Q: A glutamate sits among leucines on one helix of the target, an Acb2/Tad1 hairpin domain-containing protein from Bippervirus.

The target sequence is: MYSTQQSSEDIQRRFGEVEDDQRVKAYLLAGKVTELAHYLDATLPPGRDKALALTHLEDVLGRGVRALQRGGK

The binder starts as this nanobody: QVQLVESGGGLVQPGRSLRLSCAASGYPLRYSSIAWYRQAPGKQRELVASISFTGETNYADSVKGRFTISRDNGKNTVYLQMNSLKPEDTAVYYCNVEYNPYWGQGTQVTVSS

How are changes to it judged?

A: Each target–binder complex is a computed model, so structures and outcomes alike are predictions rather than measurements. Every step is made from, and compared with, the current lead. Numbering is sequential along each chain, with no antibody scheme.

Q: What does S52T do in the binder's CDR2 loop?

A: The starting design has no reliable pose, so Ser52 has no assignable partners. The variant is about level by the score and equally hard to place. The start remains the current lead.

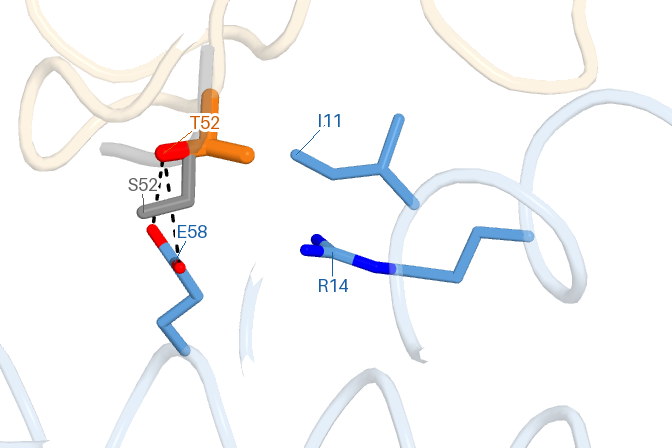
Binder substitution S52T, old side chain in gray and new in orange, with target Ile11, Arg14 and Glu58 in blue. In every panel, a dashed line is a polar contact in that particular model; the description keeps to bonds found in a majority of the models.

Q: And Y31W in CDR1 with F53Q in CDR2?

A: The partners of both original rings are unknown. The pair is predicted to bind worse and is dropped, with no dependable pose to explain why.

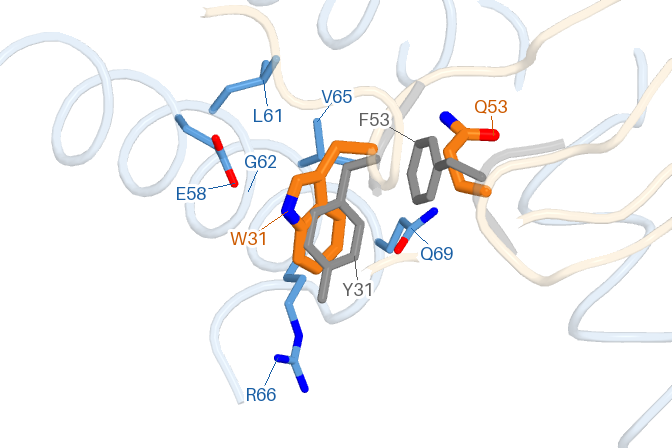
Y31W and F53Q, the old binder overlaid on the new pose, with target Glu58, Leu61 and Val65.

Q: What about F53L with P101Y in CDR3?

A: Neither old residue can be placed on the target. This variant underperforms in silico, and its position stays too uncertain to suggest a cause.

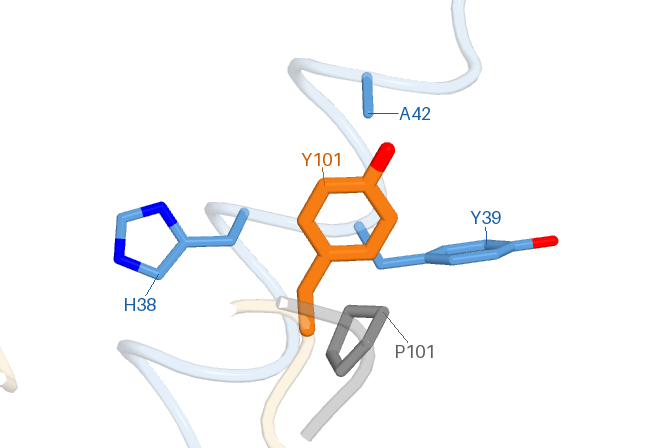
P101Y, the old binder overlaid on the new pose, with target His38, Tyr39 and Ala42.

Q: How do S50N and F53H fare together in CDR2?

A: Again there are no starting contacts to consult. The design is inferior by the score, and the model offers no structural explanation.

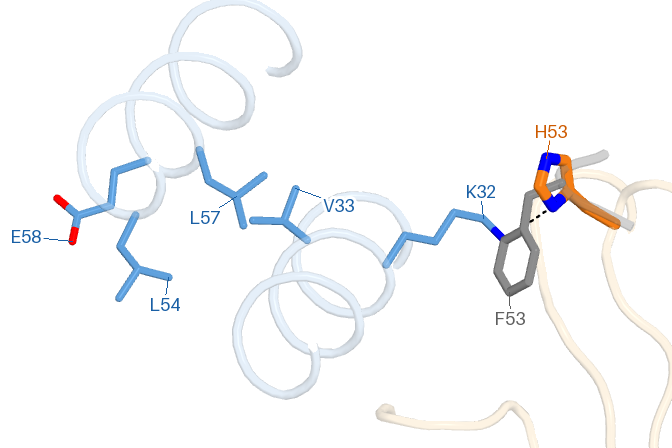
F53H with target Val33, Leu54, Leu57 and Glu58.

Q: What happens with E56N in CDR2 and E98R in CDR3?

A: Neither glutamate has an identifiable partner. The variant is predicted to bind better and becomes the current lead. Asn56 grazes target Glu58, and Arg98 grazes target Tyr27. Such faint contacts explain little, though shedding negative charge may ease the approach to the target's acidic residues.

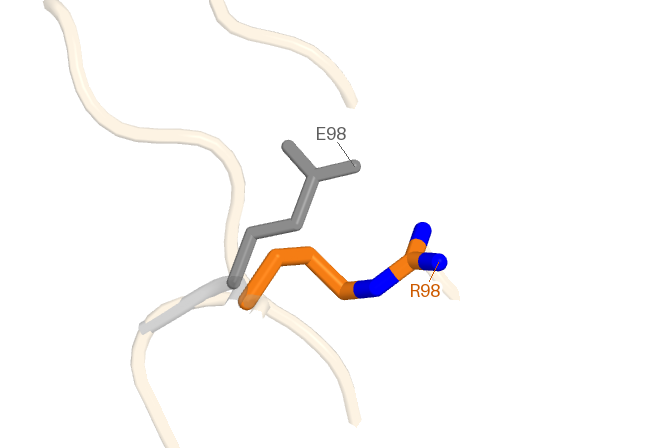
E98R, with the old binder overlaid on the new pose.

Q: And L29I and S33N in CDR1, with N100S in CDR3?

A: Leu29 has no lasting contact, Ser33 brushes target Glu58 and Leu61, and Asn100 rests on target Tyr27. The combination is far superior by the score, and all three substitutions carry forward.

Ile29 stays off the target, Asn33 brushes Leu61, and Ser100 still meets Tyr27, but the pose shifts. Binder Asn56 and Tyr102 gain hydrogen bonds to target Glu58 and Tyr27, respectively. Binder Tyr99 reaches target Ala30, giving up Tyr27 and a backbone hydrogen bond to Arg23, while binder Phe53 leaves target Leu57. The benefit probably comes from this reseating, and no single substitution can be credited.

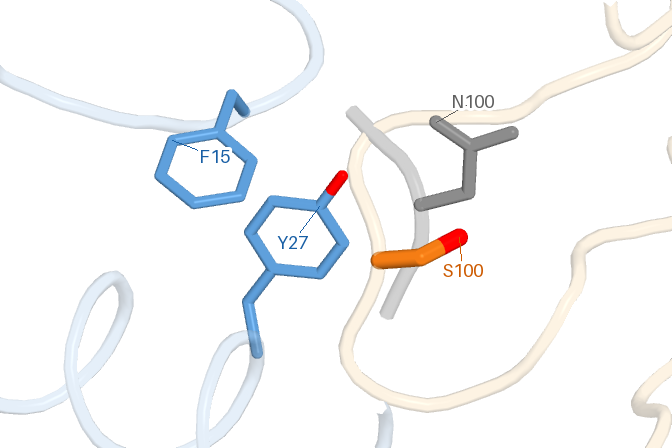
N100S with target Phe15 and Tyr27.

Q: What follows from F53R with Y102V in CDR3?

A: Phe53 lies against target Val33 and Glu58, while Tyr102 packs against and hydrogen-bonds to target Tyr27. The variant is predicted to bind far more weakly and has no reliable pose. Removing two aromatic contacts at once is a plausible cause.

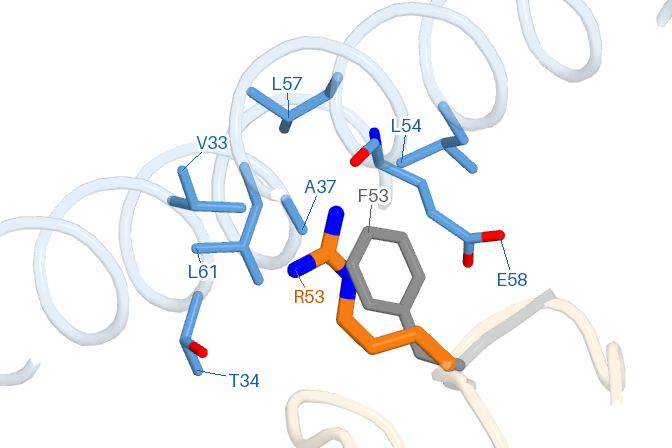
F53R, overlaid on the earlier pose, with target Val33, Leu54 and Glu58.

Q: How about Y31T, F53Y and Y99N, one in each loop?

A: Tyr31 nestles among target Ala37, His38, Asp41 and Leu54, hydrogen-bonding to Asp41 and, through its backbone, to Thr34. Phe53 covers target Val33 and Glu58, and Tyr99 meets target Ala26, Ala30, Leu61 and Val65. The result is far inferior by the score and cannot be placed with confidence. Small polar side chains probably cannot cover the surfaces the two tyrosines do.

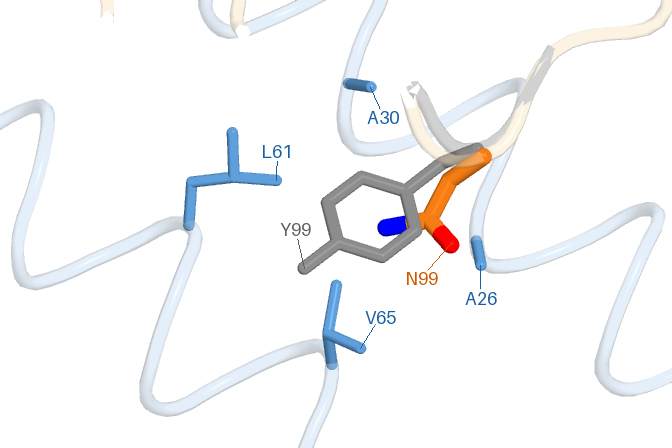
Y99N, overlaid on the earlier pose, with target Ala26, Ala30, Leu61 and Val65.

Q: And S52H with F53R?

A: Ser52 hydrogen-bonds to target Glu58, which Phe53 touches along with Val33. This pair underperforms badly in silico, leaving no trustworthy pose. Arginine might seem a natural partner for glutamate, but these shapes may disrupt a close fit around it.

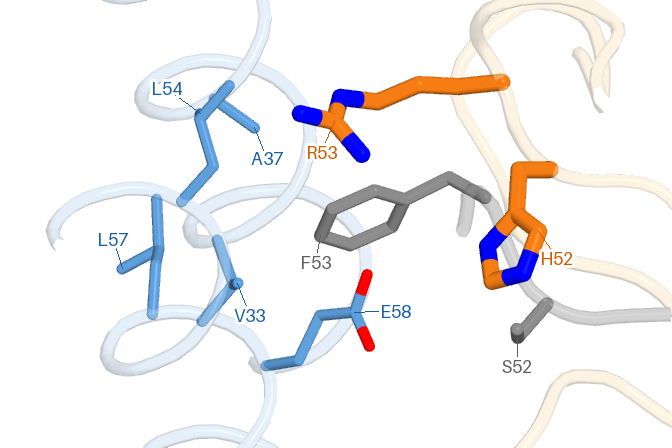
S52H and F53R with target Val33, Leu54 and Glu58.

Q: What does Y27D do in the binder's CDR1?

A: The binder's own Tyr27 only skims target Thr34. The variant is predicted to bind more tightly and becomes the current lead. Asp27 makes no steady contact, and as the pose shifts, binder Tyr99 leaves target Ala30 and binder Tyr102 loses its hydrogen bond to target Tyr27. These contacts do not explain the gain.

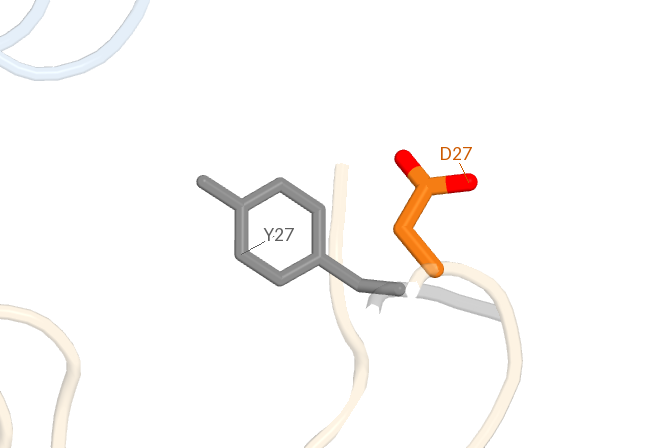
Y27D, with the old binder overlaid on the new pose.

Q: What about Y99F, S100F and Y102E, all in CDR3?

A: All three old residues lean on target Tyr27, and Tyr99 also on Ala26 and Val65. The design is predicted to bind worse and is set aside. Phe99 keeps those partners and adds target Glu17 and Val18, Phe100 stays on Tyr27, and Glu102 loses contact. The framework also picks up target Glu17 and Phe15. Losing the ring at binder position 102, or adding an acid, may outweigh the extra contacts.

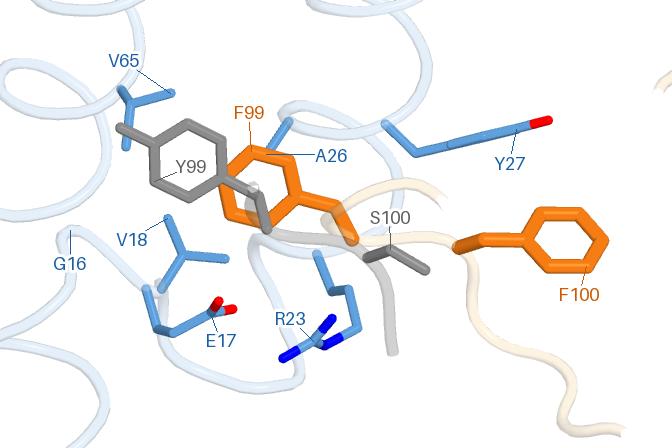
Y99F and S100F with target Glu17, Val18, Ala26, Tyr27 and Val65.

Q: And F53V with Y99E?

A: Phe53 sits on target Val33 and Glu58, with a backbone hydrogen bond to the latter, and Tyr99 spans target Ala26, Tyr27 and Val65. Predicted binding is far weaker, with no clear pose. Valine may be too short, and a carboxylate probably suits that largely nonpolar patch poorly.

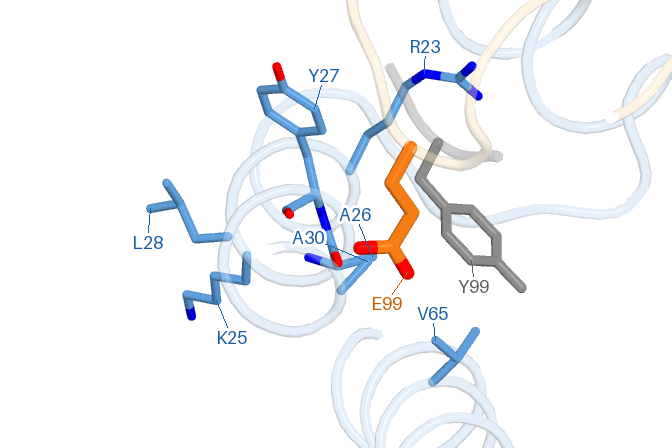
Y99E, overlaid on the earlier pose, with target Ala26, Tyr27 and Val65.

Q: How do Y31M, S32Y and F53L compare with the current lead?

A: Tyr31 holds its site around target Asp41, its CDR1 neighbor Ser32 grazes target Thr34, and Phe53 meets Val33 and Glu58. The variant is far inferior by the score. Met31 keeps only target Ala37 and His38, without either hydrogen bond, and Leu53 keeps only the packing on Glu58. Binder Pro28 leaves target His38, and binder Asn56 loses its bond to Glu58. New contacts, including Tyr32 on target Thr34 and a salt bridge from binder Arg30 to Asp41, apparently cannot compensate.

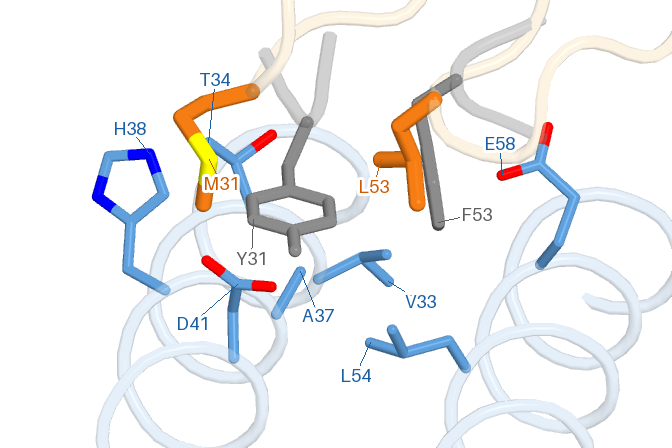
Y31M and F53L with target Val33, Ala37, His38, Asp41 and Glu58.

Q: What does R30K do in CDR1?

A: In the current lead, Arg30 has no steady partner. Predicted binding is essentially unchanged, so arginine stays. Lys30 does form a salt bridge with target Asp41, but such a pair may barely repay the cost of displacing water.

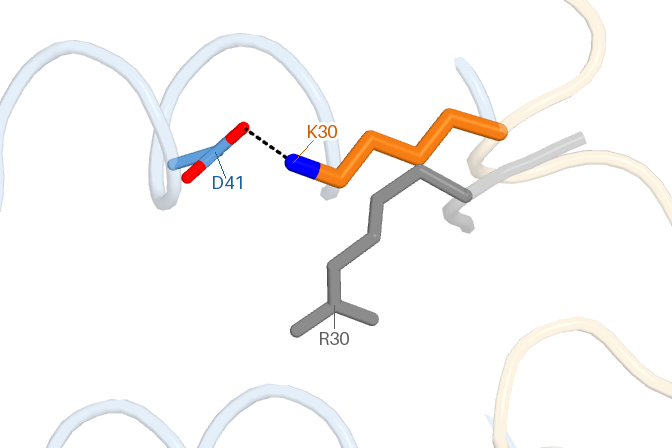
R30K with target Asp41.

Q: And Y31R, F53M, R98Y and P101L together?

A: Tyr31 and Phe53 occupy their sites by target Asp41 and Glu58, Arg98 brushes target Glu17, and Pro101 rests on target Tyr27. This variant underperforms by a wide margin in silico and has no dependable pose, perhaps because all three loops are disturbed.

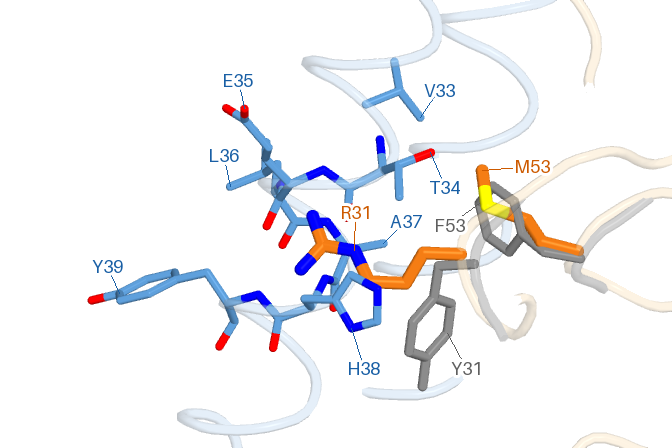
Y31R and F53M, overlaid on the earlier pose, with target Val33, Thr34, Ala37 and His38.

Q: What about D27N and I34M in CDR1, with S50I and S52T in CDR2?

A: Of the four, only Ser52 steadily engages the target, hydrogen-bonding to Glu58. The variant outperforms the current lead in silico and replaces it. Ile50 reaches target Phe15, and Thr52 keeps the hydrogen bond while also packing against Glu58. The pose shifts, and binder Arg98 gains a hydrogen bond to the backbone of Phe15. Asn27 and Met34 make no lasting contact. Added nonpolar packing is a likely reason, although this step isolates no substitution.

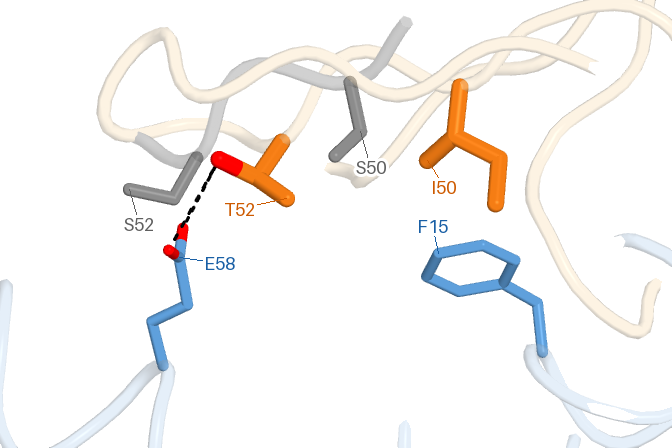
S50I and S52T with target Phe15 and Glu58.

Q: And F53R with Y99I?

A: Phe53 still covers target Val33 and Glu58, and Tyr99 target Ala26, Tyr27 and Val65. The pair is predicted to bind far worse and is discarded. No reliable pose remains, plausibly because both rings are gone.

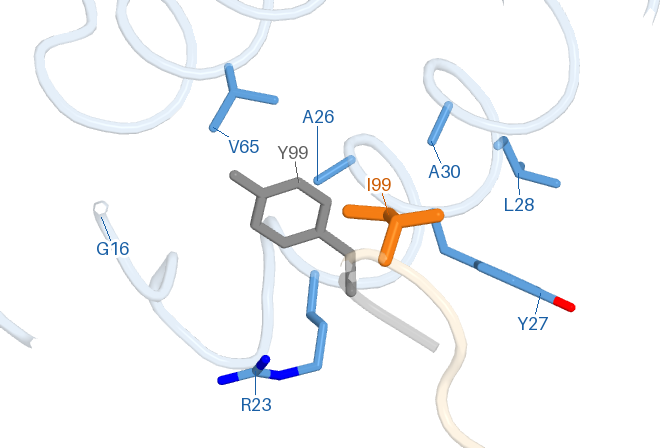
Y99I, overlaid on the earlier pose, with target Ala26, Tyr27 and Val65.

Q: Which design stands best overall?

A: The one carrying Y27N, L29I, S33N, I34M, S50I, S52T, E56N, E98R and N100S. It is predicted to bind far better than the start, and its interface is modeled with confidence.

Its sequence is: QVQLVESGGGLVQPGRSLRLSCAASGNPIRYSNMAWYRQAPGKQRELVAIITFTGNTNYADSVKGRFTISRDNGKNTVYLQMNSLKPEDTAVYYCNVRYSPYWGQGTQVTVSS

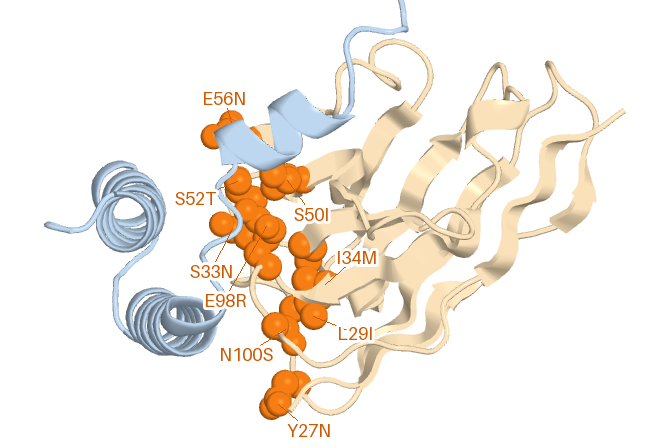
The whole final complex, target in pale blue and binder in pale orange, with side chains that differ from the start as orange spheres.

Q: What does this target want from a binder?

A: The predictions favor three aromatic anchors: Tyr31 packing by target Ala37, His38 and Leu54 and bonding to Asp41, Phe53 on target Val33 and Glu58, and Tyr99 on target Ala26, Tyr27 and Val65. Every step replacing any of them is inferior by the score, though none changes one alone.

They also favor compact hydrogen-bonding side chains around target Glu58, supplied by binder Thr52, Thr54 and Asn56. Binder Ser100, Pro101 and Tyr102 gather around target Tyr27. Nonpolar Ile50 meets target Phe15, and positively charged Arg98 forms a salt bridge with target Glu17.

The predictions argue against trading away the anchoring rings and, more tentatively, against glutamate at binder positions 56, 98, 99 and 102. They give no reason to accept an extra surface salt bridge in exchange for that aromatic packing.